# Editing a minibinder against a Streptomyces SUKH-4 protein

A histidine, its ring able both to hydrogen-bond and to rest against nonpolar groups, lay among the exposed strands of our target, a SUKH-4 immunity protein from Streptomyces. Facing it was an 85-residue minibinder. All structures and effects here were computed, with a prediction rather than an experiment deciding each outcome.

Target sequence: MILELLPEVGVATLRLGMSADDAVGAARELGFAPSDPDYGDAPGQVLCEHAESQTEFNLGFTKGALTDIHVYRFRVEDADVAVVLDGFDVFRTPSEELLERLEERGHTVEQNDDGVDTLPDLRVILSNESSFDYPMDEEGDPIYFDYALVTSVDFRGPRGD

Starting binder: MKIEEYLEEVKDFIDDKKPSFLSIRKDLNDDEDDYLRINLKRLSDGRIRVSIFYANDDGLEVIKRKTSKNGEKILEIVEDILKKA

Predicted structure:
Amino acid sequence: MILELLPEVGVATLRLGMSADDAVGAARELGFAPSDPDYGDAPGQVLCEHAESQTEFNLGFTKGALTDIHVYRFRVEDADVAVVLDGFDVFRTPSEELLERLEERGHTVEQNDDGVDTLPDLRVILSNESSFDYPMDEEGDPIYFDYALVTSVDFRGPRGD
Amino acid sequence: MKIEEYLEEVKDFIDDKKPSFLSIRKDLNDDEDDYLRINLKRLSDGRIRVSIFYANDDGLEVIKRKTSKNGEKILEIVEDILKKA
């Protein structure tokens, strides 16, 4: 299964601007099930899980429209799932290499104080957290990103002003 | 809602193993268009993943992502962020 990150558009068959029912319907067709099937008429967030791979979509809604799609890396390493951005396998390309290749294609990479890599021209965020301890290099650092975000909104400045 | 009420909800989620996902919204203004989102997911290995971001119609900022088996650490992270809001 190939899940394409489509900047400013969506992820796979998911489209920014969808209603909750339409977005969850598209996720179900991909084999993702909502963790709470009674998510209601106006949910803020709906988590959907692909049980075989443990890949997750967290679907964020503003004023009834899908505005943010959070993708969590599969936790089954041999899963038949690829999350792809601009032809790169996001969760199977070493994070440093992926950022270099994206920059070579003309994308801007900005890192915040918490190590979150932002691609502001794409409205995409990539992140890895050492608390997801696999796969890791010989020094115990994560090799791959474990999170991607596609959003229709800009990135605001740090909270705490 | 007061910070203590949000923390009680997080603590109840940590202590009650039945729910696997909790999403909390704290509005930051009276118009409810600027808010903090706190997402908690219980993973199959017993760890809890917390994801926190600020959002409104014009912007989003990822503030914190952390996974831990230590529920007190998760609660401390949420408390720290709520006190700064």

At the start, the binder's first two strands met target Q45 and L47, its third reached H70 and Y72, and its fourth ran past D68, I125 and Y147. A script chose the replacements, and each variant was compared with the parent, meaning the best design so far.

## L60H

The predicted effect of L60H was strongly negative. On the binder's fourth strand, L60 had rested against target D68 and formed backbone hydrogen bonds with D154 and R156. With histidine, the binder could not be placed reliably, suggesting that a polar ring was a poor substitute for leucine here.

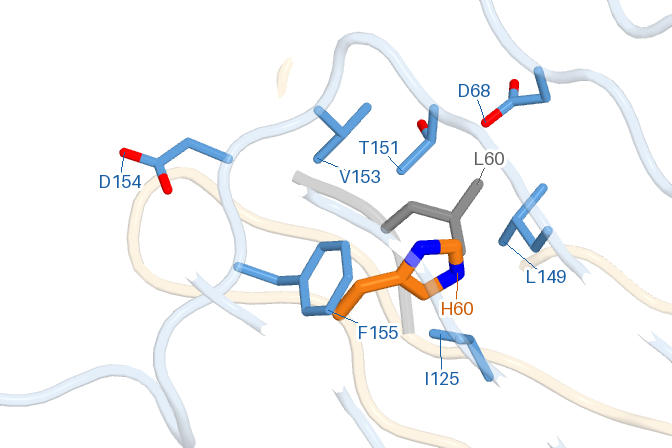
L60H near target D68, L149 and D154, with the old side chain in gray, the new one in orange and target residues in blue. Dashes in these pictures mark polar contacts in a single prediction; the description keeps to bonds found in a majority of the models.

## N39K+Y54E+E61M

Predicted binding was much weaker with N39K+Y54E+E61M. In the parent, binder N39 hydrogen-bonded to target Q45, binder E61 leaned on target R156, and Y54 had no consistent partner. No dependable complex emerged. Losing the Q45 bond may have mattered, but the three effects could not be separated.

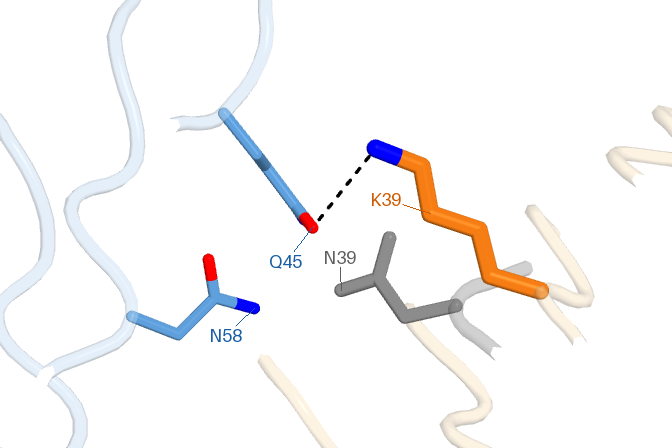
N39K beside target Q45 and N58.

## L43Q+F53Y+Y54F

L43Q+F53Y+Y54F was predicted to weaken binding sharply. Binder F53, on the third strand, had lain against target H70, while L43 only grazed target E56 and R75. An added hydroxyl might have been awkward near H70, but the variant's placement was too uncertain to tell, and any of the replacements could have contributed.

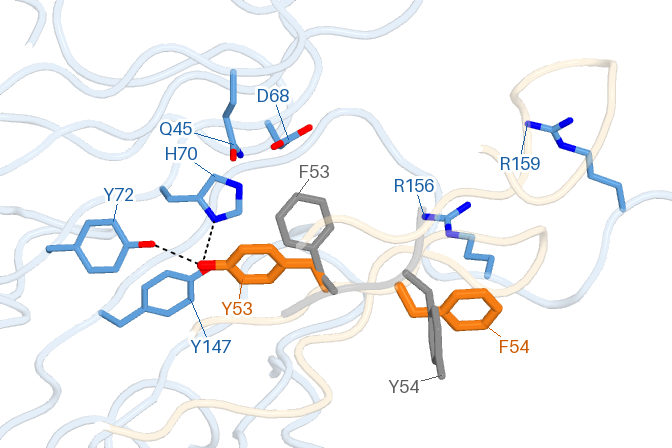
F53Y and Y54F, with target residues including Q45, H70 and R156.

## D57N

D57N left predicted binding essentially unchanged. The neutral amide gave up a salt bridge from this binder loop to target K63, while binder V62 gained contact with target V116. The bridge appeared dispensable, as charge pairs exposed to water often are. The starting design remained the parent.

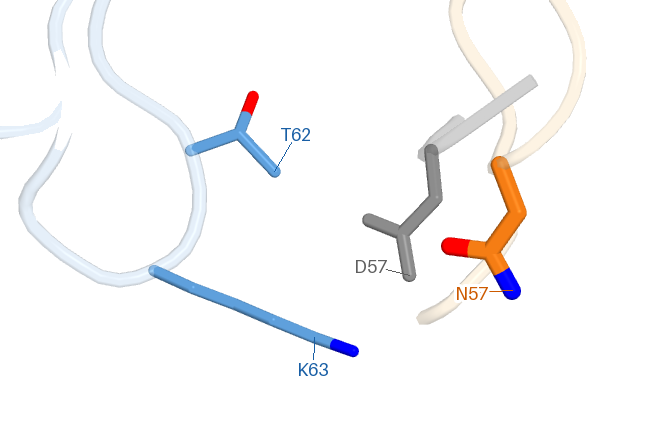
D57N near target T62 and K63.

## Y54R

The calculation favored Y54R, which was carried forward. Neither tyrosine nor arginine at this third-strand position held a lasting contact with the target. Elsewhere, binder V62 reached target V116, and binder L60 lost its backbone bond to target D154. Since the V116 contact had also appeared with D57N, these changes did not readily explain the gain.

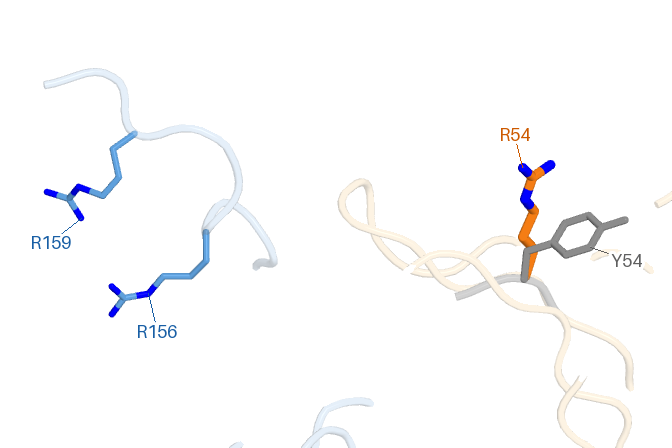
Y54R with target R156 and R159.

## F21W

The predicted effect of F21W was neutral, so the parent kept phenylalanine. On the binder's first strand, F21 touched target Q45 and L47. The larger tryptophan retained L47 and exchanged Q45 for N58, apparently an even trade.

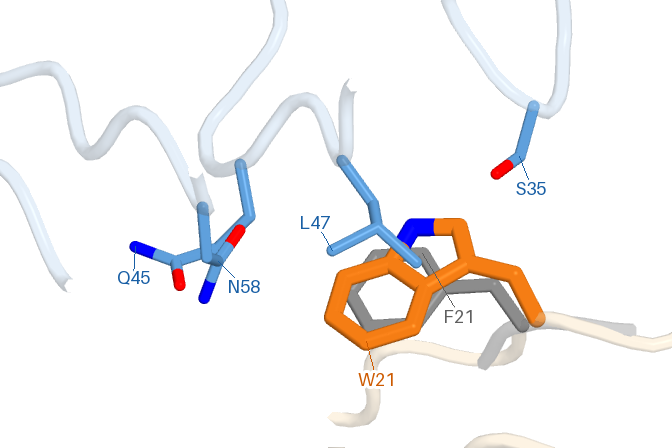
F21W among target S35, Q45, L47 and N58.

## F21Y

F21Y was predicted to weaken binding. Tyrosine stayed against target L47 and hydrogen-bonded to Q45 and N58, but binder S23 lost its contact with Q45. Because tryptophan had been tolerated, bulk alone seemed an unlikely cause. Polar groups must shed water to pair up, and the new bonds may not have repaid that cost.

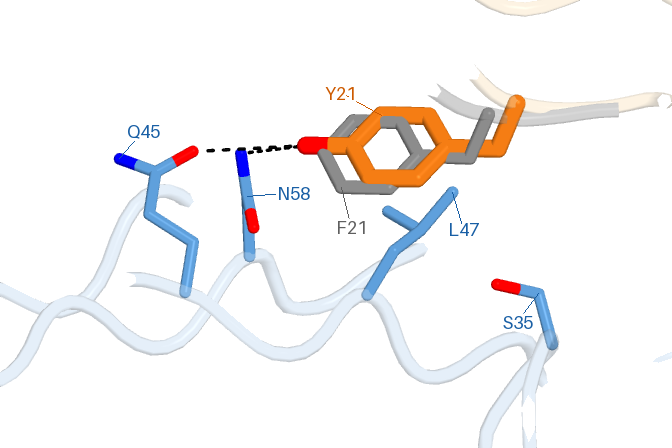
F21Y among target S35, Q45, L47 and N58.

## S20M+F21L+L60Y

The calculation strongly disfavored S20M+F21L+L60Y. In the parent, loop residue S20 brushed target S35, F21 covered target Q45 and L47, and L60 lay against target D68 and L149. The variant yielded no trustworthy arrangement. Removing L60 echoed the histidine result, although the other replacements could also have been responsible.

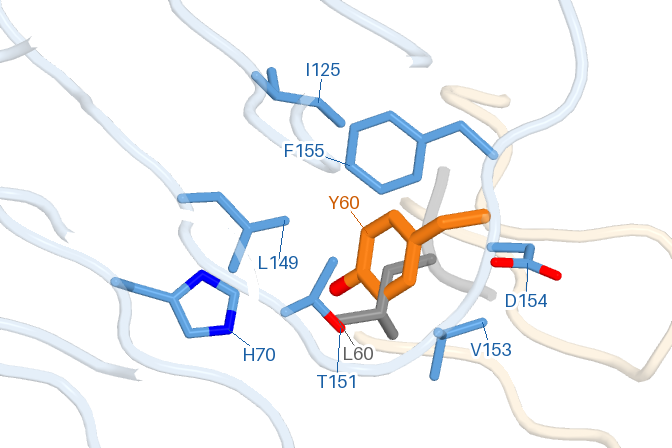
L60Y with target residues including H70, I125, L149 and T151.

## S51L

Predicted binding was stronger with S51L, and this variant became the parent. The third-strand serine had hydrogen-bonded to target Y72, whereas leucine settled against the rings of H70 and Y147. Covering those rings with a nonpolar side chain probably outweighed the lost bond.

Elsewhere, binder Y35 gained a hydrogen bond to target T62. Binder K41 formed a salt bridge with target E56, though it also came near the similarly charged R75.

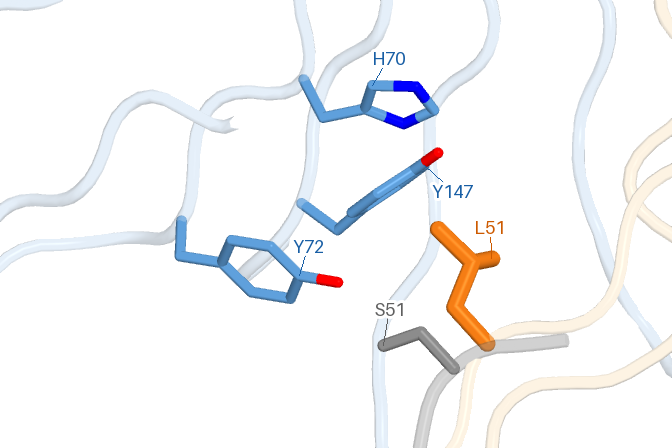
S51L beside target H70, Y72 and Y147.

## R49P

R49P had a large negative predicted effect. Binder R49 had formed a salt bridge with target E56 and lain along Y72, despite the nearby positive charge of R75. Proline offers neither that charge nor the backbone NH used in strand pairing. Either loss could explain why no convincing complex was found.

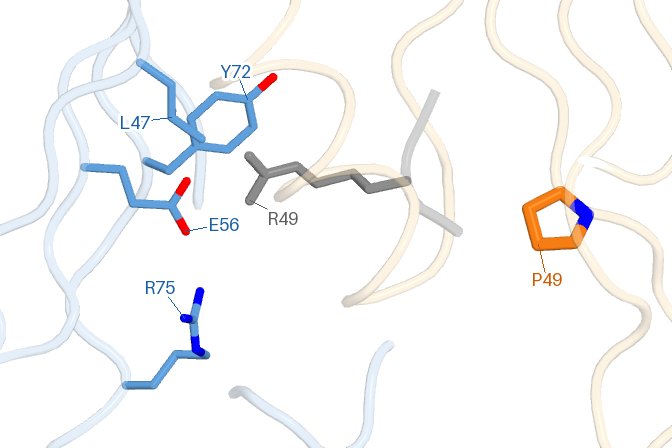
R49P laid onto the earlier design's pose, with target L47, E56, Y72 and R75.

## I24L+L43F+T67A

Together, I24L+L43F+T67A were predicted to strengthen binding, and all three passed into the parent. Binder position 24 had no stable target contact before or after. On the second strand, L43 had only skimmed target D133, but phenylalanine reached R75 and F132. On the fourth, T67 had hydrogen-bonded to target E129, while alanine nestled against S131 and F132 and bonded to S131 through its backbone.

Among other shifts, binder D57 gained a salt bridge with target R156, binder K41 no longer sat near target R75, and binder Y35 lost its bond to target T62. A closer fit around target F132 was a plausible explanation, but no single replacement could take the credit.

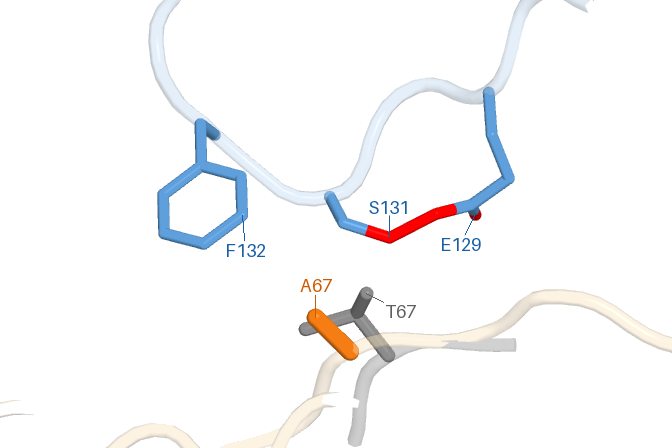
T67A beside target E129, S131 and F132.

## L51Y

With L51Y, predicted binding became much weaker. Tyrosine kept the contacts with target H70 and Y147 and added hydrogen bonds to both, while binder R65 stopped resting against target S127. Those changes hardly accounted for so large a drop. Perhaps the space that suited leucine better than serine could not comfortably hold a long, rigid ring with a polar tip.

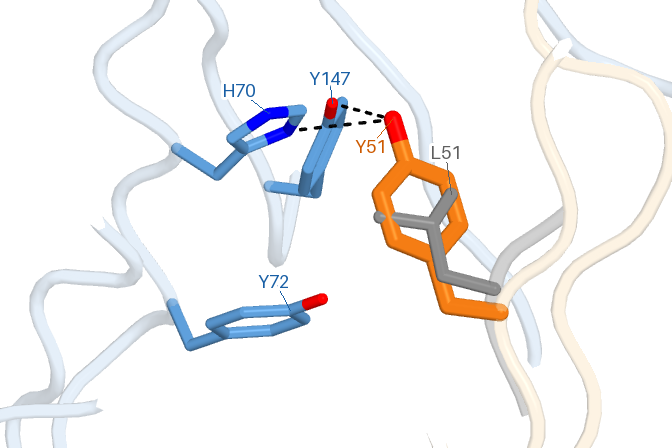
L51Y beside target H70, Y72 and Y147.

## R37P

R37P was disfavored by the calculation. The second-strand arginine had stretched across target G44 and Q45, whereas proline scarcely reached Q45. Binder S23 also lost Q45, and binder D57 let go of target R156, although Y35 regained its bond to target T62. Reduced coverage of Q45, a strained strand, or both may have been the cause.

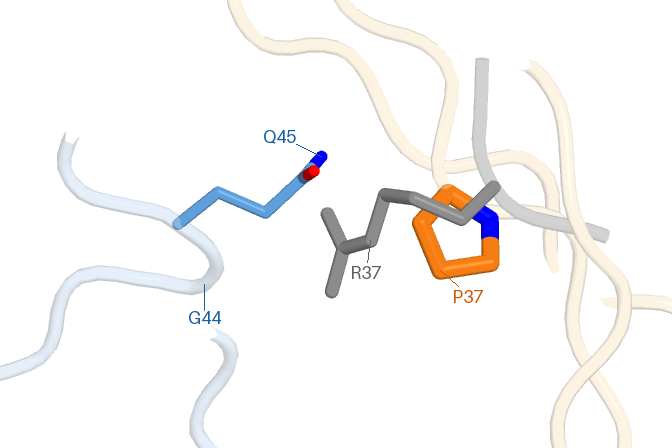
R37P next to target G44 and Q45.

## L51I+F53M+L60V

The predicted effect of L51I+F53M+L60V was large and negative. Binder I51 kept target Y147 but lost H70, M53 kept target H70 but lost Q45, and V60 kept target L149 while trading D68 for T151. New contacts from binder F21 to target N58 and binder V62 to target N112 did not make up the difference. All three replacements were nonpolar, which suggested that shape mattered at one or more of these positions.

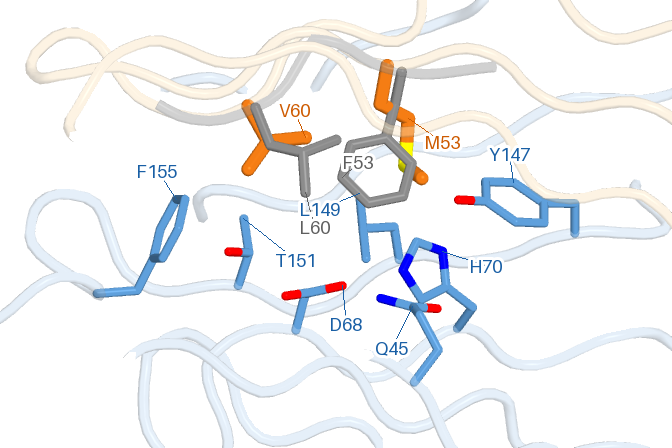
L60V and F53M, with target residues including Q45, D68, H70 and L149.

## L60R

L60R was predicted to weaken binding greatly. Arginine might seem a natural partner for target D68, which leucine had touched along with L149, yet the binder no longer had a well-defined position. As with histidine, the likely problem was putting a polar group where a compact nonpolar one had fitted.

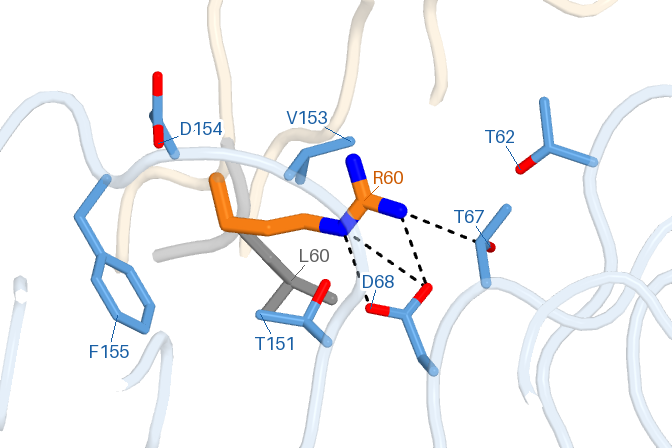
L60R with target residues including T62, D68, T151 and F155.

## D58E

D58E made no appreciable difference to predicted binding and was not kept. In this binder loop, aspartate had been only marginally in touch with target R123, and glutamate found no regular partner. Lengthening the side chain while keeping its charge apparently disturbed little.

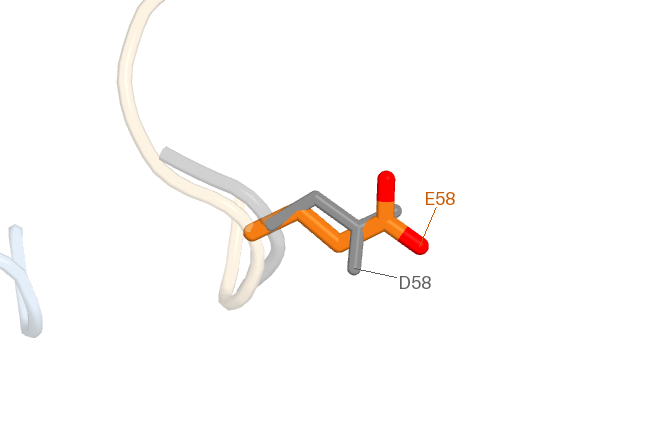
D58E, with no target residue close enough to be drawn.

## What the target wanted from a binder

The best design carried I24L+L43F+S51L+Y54R+T67A. Its predicted binding was much stronger than that of the starting design, and its interface was modelled with confidence.

Final binder: MKIEEYLEEVKDFIDDKKPSFLSLRKDLNDDEDDYLRINLKRFSDGRIRVLIFRANDDGLEVIKRKASKNGEKILEIVEDILKKA

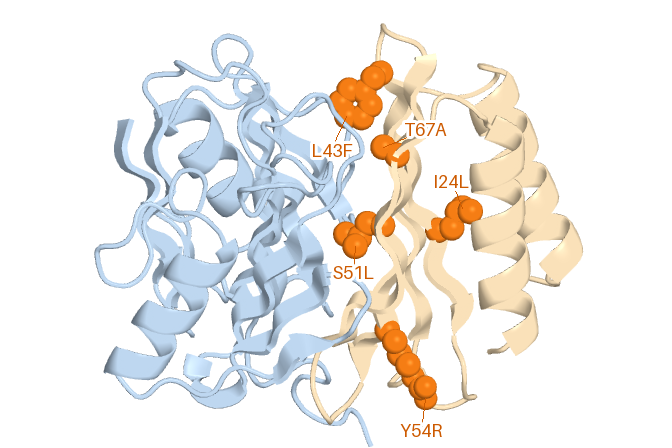
The whole final complex, with the target in pale blue, the binder in pale orange and the side chains that differ from the start as orange spheres.

The predictions favored well-fitted nonpolar side chains across the target's strands. The clearest cases were leucine at binder position 51, against target H70 and Y147, and leucine at 60, against target D68 and L149. Binder F53 spanned target Q45 and H70, though it was never changed alone. Over target L47, binder position 21 accepted phenylalanine or tryptophan. Binder F43 and A67, both against target F132, were favored as part of a group with L24, while R54 helped for no evident reason.

Around these contacts, the favored design kept arginine at binder position 49 for target E56 and Y72, and at 37 for target G44 and Q45. It also retained polar links from binder N39 to target Q45 and from binder R65 to target S127 and D146, neither tested in isolation. Binder loop positions 57 and 58 tolerated conservative replacements.

The predictions argued against proline at binder strand positions 37 and 49, histidine or arginine at 60, and tyrosine at 21 or 51. At those last two positions, extra hydrogen bonds came with weaker predicted binding, so a hydrophobic side chain of suitable shape appeared to be the better choice.